Mutations in a minibinder directed at a DUF433 domain-containing protein

The target is a DUF433 domain-containing protein from the Terrabacteria group, or possibly one domain of it. The site spans several helices, neighbouring strands and loops, and the C-terminal tail, mixing nonpolar patches with charged side chains. The binder is a helical miniprotein of 75 residues.

Target sequence: MPRSVPVSVRLKAETYRLARELARRTSRPLSAIVSELAEEAFRMRRHPGIAFAGPPGDRRARVEGTGLDVWEVIAVYRACREDIDRTRRVLEHVTPRQIEAALRYCRAYPEEIDALVAENERSREEWERLYPHLAPLSG

Starting binder sequence: MTEEEILEELRKLVKKAEKAEKEGDKVEEYKQQIKIKRKAEKIPELMKYIESQVGYHMPRLIAIALVARYLKLKE

Here is the predicted structure of the unmutated complex.
């Protein structure tokens, strides 16, 4: 099977205008905007309680109603030795059902979530190398 | 809650996060990082500052350092 398949779609005028504006602001092709939104919509249908946030090209899966990205919930869960009760003591506003939604999403898209967790686990020395204009920021 | 009250609360949270980092207490560090994120999102100017420095992406260490830097600018 090919990695992607071209398709033609007709968009209502307002939908086209909104997508075009996003494409222009972010210097991304209109097709990339539409493709990204379509993928997210199908993921949300498969994963109740999961939504998406962030600008085009940098979209993050988010646990609905929590203000937290899936990777954030997973990072805490792993730091709590994969214990839901311990996780809830850290994330006091998050229900067990919401944690389970994040876990199911992570099982479906492990590379995506693992990459975000790994990025956040970078050492202070490593992030100072990546953002030298911001070091030193302690203060 | 006023912006000044939120900023003062952020100062306390940043100190707790920095202490947790020094002690290697990953769970406590994440807890404070998440509290900082939620409070910072209530201050649009702070969110604009963070976005101007690192985009939408908000790694824990960079976000904490940027919040600390912003708080000093507000003194």
């Amino acid at each position: 099977m090919p990695r992607s398949v071209p398709v033609s779609v007709r968009l209502k005028a307002e939908t086209y205008r909104l997508a075009r504006e996003l494409a222009r602001r972010t210097s991304r092709p209109l097709s990339a905007i539409v493709s990204e939104l379509a993928e997210e919509a199908f993921r949300m249908r498969r994963h109740p309680g999961i939504a998406f946030a962030g600008p085009p090209g940098d979209r993050r899966a988010r646990v609905e109603g929590t203000g937290l990205d899936v990777w954030e919930v997973i990072a805490v869960y792993r730091a709590c030795r994969e214990d839901i009760d311990r996780t809830r003591r850290v994330l006091e506003h998050v229900t067990p059902r919401q944690i389970e939604a994040a876990l199911r999403y992570c099982r479906a898209y492990p590379e995506e979530i693992d990459a975000l967790v790994a990025e956040n686990e970078r050492s202070r020395e490593e992030w100072e190398r990546l953002y030298p204009h911001l070091a030193p920021l302690s203060g | 809650m006023t912006e000044e009250e939120i900023l003062e609360e952020l100062r306390k949270l940043v100190k707790k996060a920095e202490k947790a980092e020094k002690e290697g207490d990953k769970v406590e560090e994440y807890k404070q990082q998440i509290k900082i994120k939620r409070k910072a999102e209530k201050i649009p100017e702070l969110m604009k500052y963070i976005e101007s420095q690192v985009g939408y992406h908000m790694p824990r260490l960079i976000a904490i350092a940027l919040v600390a830097r912003y708080l000093k600018l507000k003194e």

All structures and outcomes come from computational assessment of the interface, and none was measured experimentally. Each step mutates the current lead, the best binder so far, and mutations are carried forward only where stated.

1. Q33Y replaces a helix 2 glutamine that only grazes target Asn120. Predicted binding is greatly improved, and the mutation enters the current lead. Tyr33 lies against target Glu72 and hydrogen bonds to it, while binder Ile34 and Pro59 pick up target Leu91 and Trp127, respectively. The ring probably fills space that glutamine leaves open.

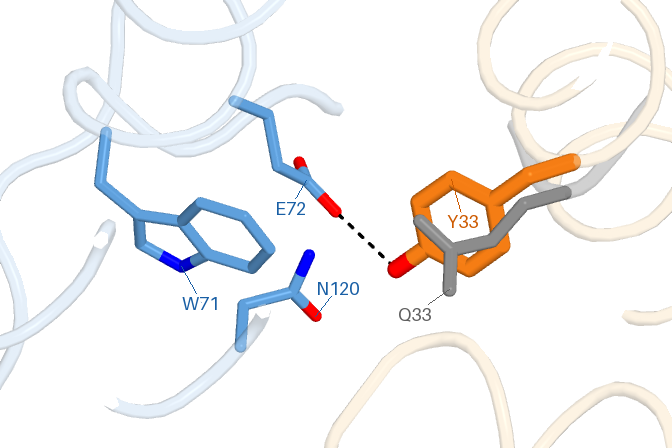
Q33Y with target Trp71, Glu72 and Asn120, showing the old side chain in gray, the new one in orange and target residues in blue. Only one of the repeated predictions is pictured each time, with dashes for its possible hydrogen bonds; the discussion ignores those that don't recur across predictions.

2. Y33K exchanges the ring on target Glu72 for lysine, and R69L replaces a helix 4 arginine that hydrogen bonds to the backbone of target Leu134 and Pro136. The result is a large predicted loss. Lys33 finds no stable partner despite the nearby acid, and Leu69, whose side chain cannot hydrogen bond, merely brushes target Leu134. Either mutation could be responsible.

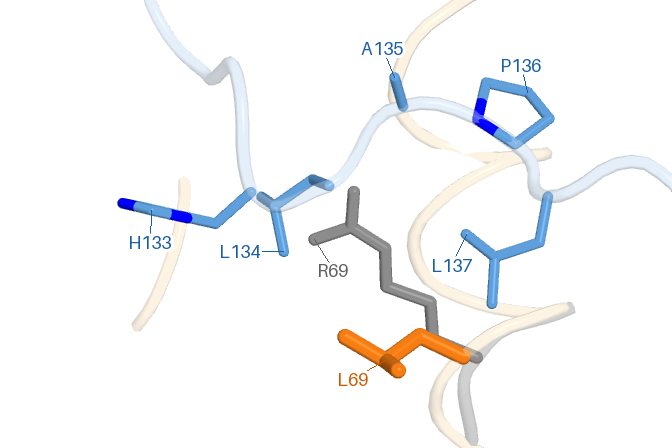
R69L beside the target segment from His133 to Leu137.

3. E51I alters a helix 3 glutamate that has no lasting contact with the target. Predicted binding is essentially unchanged. Isoleucine makes no such contact either, which suggests that the position lies outside the interface.

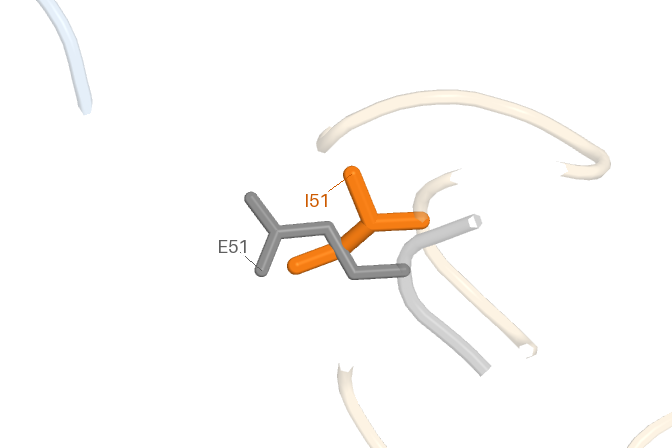
E51I, with no target residue near enough to be drawn.

4. Y33F removes the hydroxyl from the ring on target Glu72, and I62V shortens a helix 4 residue resting on target Trp127, Leu134 and Leu137. The pair leaves predicted binding about the same. Phe33 touches target Glu72 only lightly, and Val62 retains only target Trp127. The hydrogen bond from Tyr33 seems dispensable, although a new salt bridge from binder Lys31 to target Glu92 may compensate.

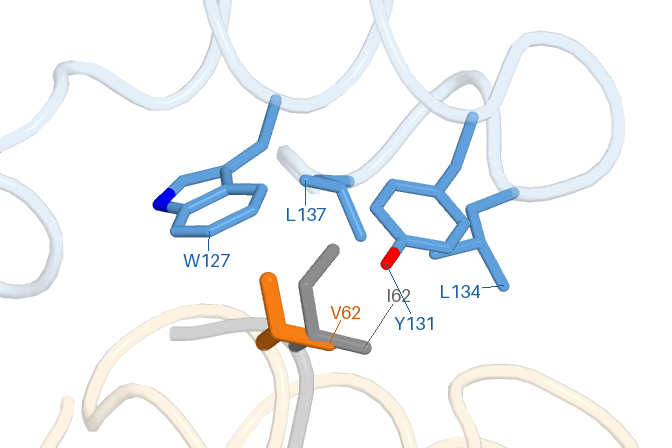
I62V with target Trp127, Tyr131, Leu134 and Leu137.

5. Y33M puts a flexible chain in place of the ring on target Glu72, and Q53H changes a helix 3 residue whose backbone hydrogen bonds to target His133. Predicted binding is reduced. His53 leans on target Leu134, but Met33 has no persistent contact, and binder Lys37 stops packing against target Glu72. Removal of the tyrosine is a plausible cause, though it is not isolated here.

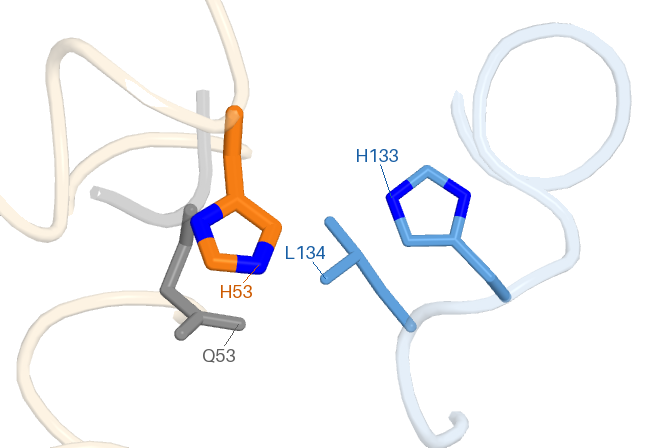
Q53H with target His133 and Leu134.

6. In helix 4, A63L enlarges an alanine with no regular target contact, and R69K replaces the arginine bonded to the backbone of target Leu134 and Pro136. A predicted gain follows, and both mutations join the current lead. Lys69 preserves those hydrogen bonds, Leu63 stays clear of the target, and binder Leu61 now meets target Trp127. Leucine may stabilize the helix, or lysine may suit the tail better; their contributions cannot be separated.

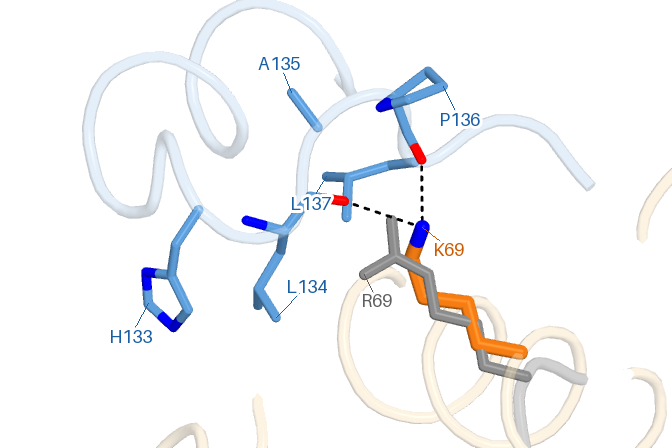
R69K beside the target segment from His133 to Leu137.

7. P59N replaces a loop proline lying on target Trp127, and R60Y replaces a helix 4 arginine that hydrogen bonds with target Asn120. This step brings a predicted loss. Both new residues contact target Asn120, and Asn59 still reaches target Trp127, but binder Lys26 loses its salt bridge to target Glu121. A looser loop or a poorly accommodated tyrosine could account for the decline.

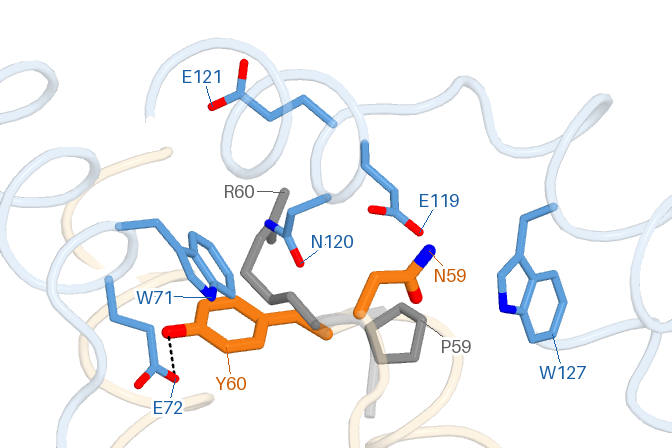
R60Y and P59N with target residues including Glu72, Asn120, Glu121 and Trp127.

8. I50V trims a helix 3 residue that does not steadily engage the target. There is no appreciable change in predicted binding. Valine also stays out of contact, so the missing methyl group apparently matters little to the interface.

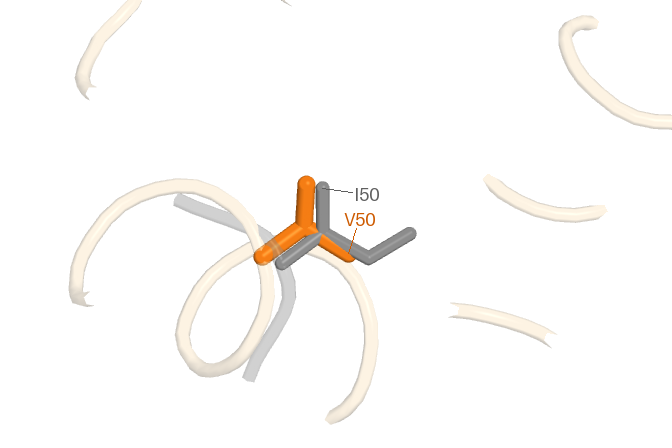
I50V, with no target residue within drawing distance.

9. E41K reverses the charge of a helix 2 residue lacking a consistent target partner. Predicted binding holds level. Lys41 lies near the similarly charged target Arg62, but any repulsion seems small, perhaps because both side chains can move.

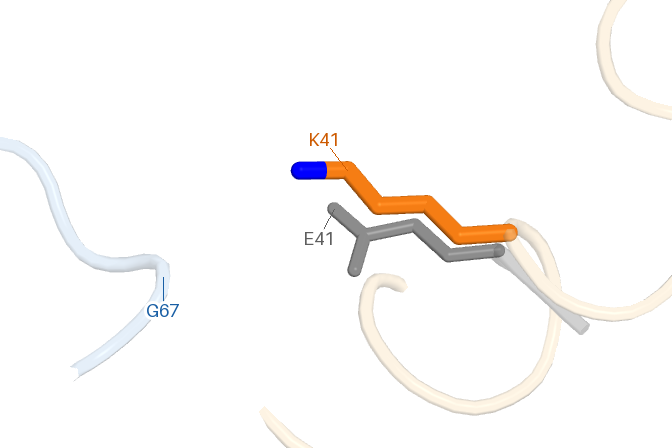
E41K with target Gly67.

10. R38L replaces a helix 2 arginine that rests against target His93 and hydrogen bonds to it. Neither a clear gain nor a clear loss is predicted. Leu38 settles on target Gly67, while binder Tyr30 gains contacts with target Ala79 and Asn120. These may offset the lost interaction.

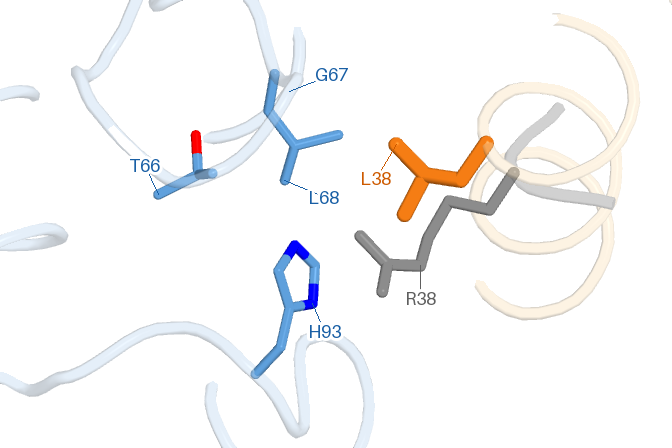
R38L with target Thr66, Gly67, Leu68 and His93.

11. R60F substitutes phenylalanine for the arginine bonded to target Asn120. Predicted binding is about the same. Phe60 keeps the hydrogen bond made through its own backbone and nestles among target Trp71, Glu72, Ala75 and Asn120. Binder Lys26 and Tyr30 lose polar contacts with target Glu121, which may cancel the benefit of the added packing.

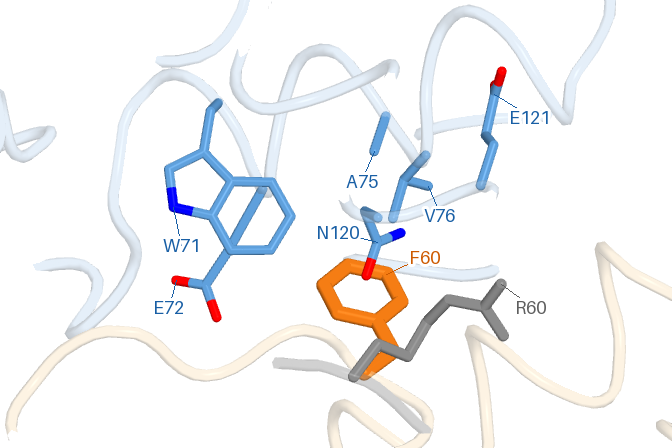
R60F with target Trp71, Glu72, Ala75, Val76, Asn120 and Glu121.

12. Y33N replaces the tyrosine on target Glu72 with a small amide, and R38Y replaces the arginine on target His93. Predicted binding is sharply reduced. Tyr38 maintains the interactions with target His93 and adds target Gly67 and the backbone of Thr66, whereas Asn33 holds on to nothing. The contacts point to position 33 as the likelier cause.

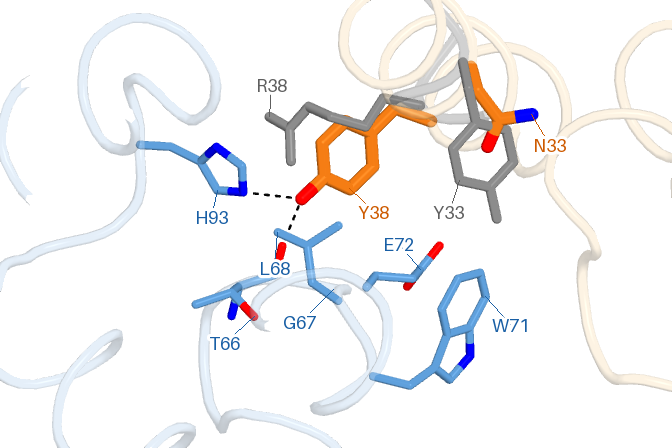
R38Y and Y33N with target residues including Thr66, Gly67, Glu72 and His93.

13. M58Q changes a loop methionine with no sustained target contact, and R60M replaces the arginine bonded to target Asn120. Predicted binding is improved, and the current lead takes on both mutations. Gln58 remains free of the target, and Met60 keeps only its backbone hydrogen bond to target Asn120. Elsewhere, binder Tyr30 gains target Ala79 and Asn120, and the backbone of binder Gln53 bonds to target His133. The benefit may be indirect and cannot be assigned to either mutation.

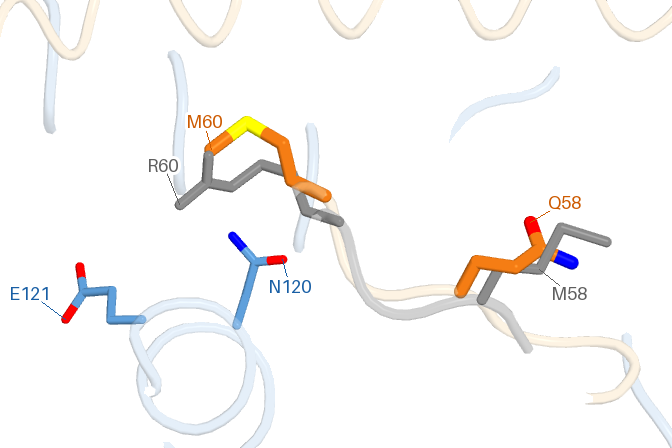
R60M and M58Q with target Asn120 and Glu121.

14. Y33K removes the ring from target Glu72, and I62M replaces the isoleucine set among target Trp127, Leu134 and Leu137. The predicted loss is large. Lys33 again lacks a partner, Met62 reaches only target Trp127, and binder Ala65 and Lys69 give up contacts with the tail. Sharing Y33K with step 2 implicates that mutation, though poorer tail packing may contribute.

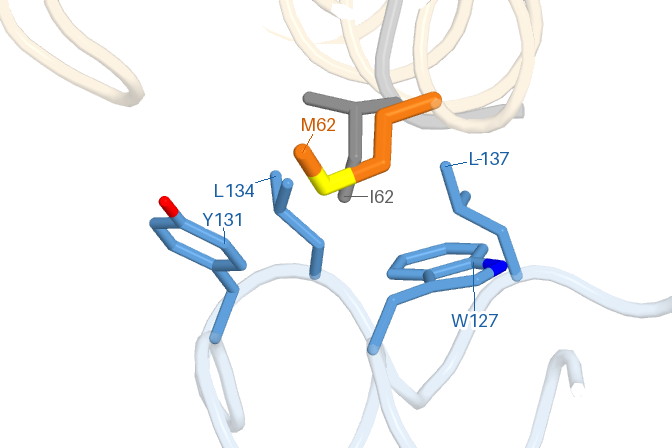
I62M with target Trp127, Tyr131, Leu134 and Leu137.

15. E21L replaces a helix 1 glutamate salt-bridged to target Arg124, and M60Y replaces the methionine whose backbone bonds to target Asn120. Together they reduce predicted binding. Leu21 has no stable contact, while Tyr60 keeps the backbone bond and presses against target Asn120. Binder Val54 and Leu61 also part from target Tyr131 and Trp127, respectively. The missing salt bridge, the tyrosine or both may be responsible.

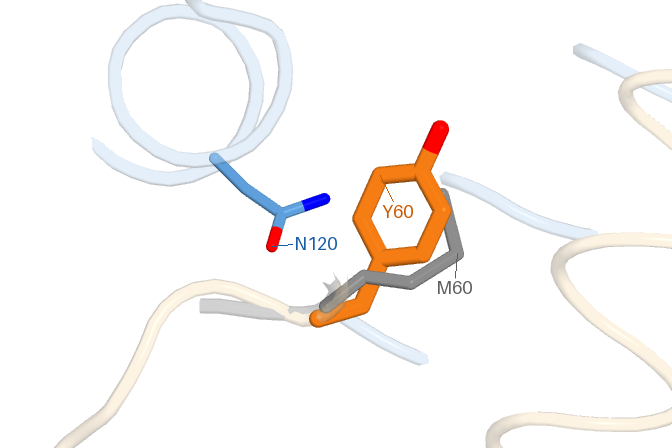
M60Y with target Asn120.

16. Y56F removes the hydroxyl from a loop tyrosine lying across target Ala53, Gly54 and Pro55, and I62V shortens the residue touching target Trp127, Leu134 and Leu137. Predicted binding is effectively unchanged. Phe56 covers the same patch, suggesting that the ring suffices, and Val62 again retains only target Trp127.

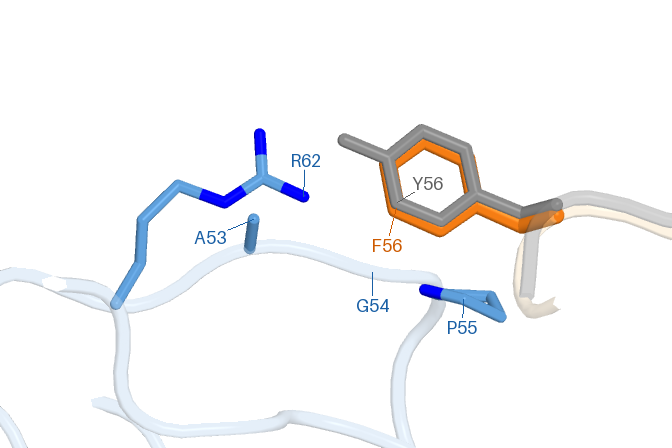
Y56F with target Ala53, Gly54, Pro55 and Arg62.

The best design overall is that of step 13, which carries Q33Y, M58Q, R60M, A63L and R69K. Its predicted binding is greatly improved over the start, and its interface is modelled with confidence.

Final binder sequence: MTEEEILEELRKLVKKAEKAEKEGDKVEEYKQYIKIKRKAEKIPELMKYIESQVGYHQPMLILIALVAKYLKLKE

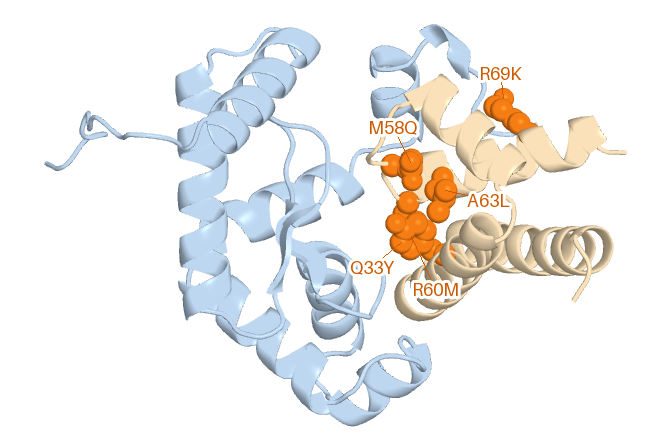
The whole final complex, with the target in pale blue, the binder in pale orange and side chains that differ from the start as orange spheres.

Against this target, the predictions most clearly favor an aromatic ring at binder position 33, facing target Glu72. Tyrosine alone gives a large predicted gain and phenylalanine appears tolerated, whereas every variant with lysine, methionine or asparagine there fares worse, always alongside a second mutation. Nearby, binder Val27, Tyr30 and Ile34 cover nonpolar surface that includes target Val76, Ala79 and Leu91.

The favored models also place nonpolar residues at binder positions 59, 61, 62, 65 and 66 against target Trp127, Leu134 and Leu137, with isoleucine or valine acceptable at 62. They have a ring at binder position 56 and a hydrogen bond donor, lysine or arginine, at 69 for the backbone of the target's tail. Methionine at binder position 60 is favored together with Gln58, as is Leu63 together with Lys69.

Beyond keeping the ring at 33, the predictions argue tentatively, from paired mutations, against tyrosine at binder position 60 and against removing the salt bridge from binder Glu21 to target Arg124. Binder positions 38, 41, 50 and 51 tolerate the single mutations tried, and extra packing, as with Phe60, does not by itself ensure a predicted gain.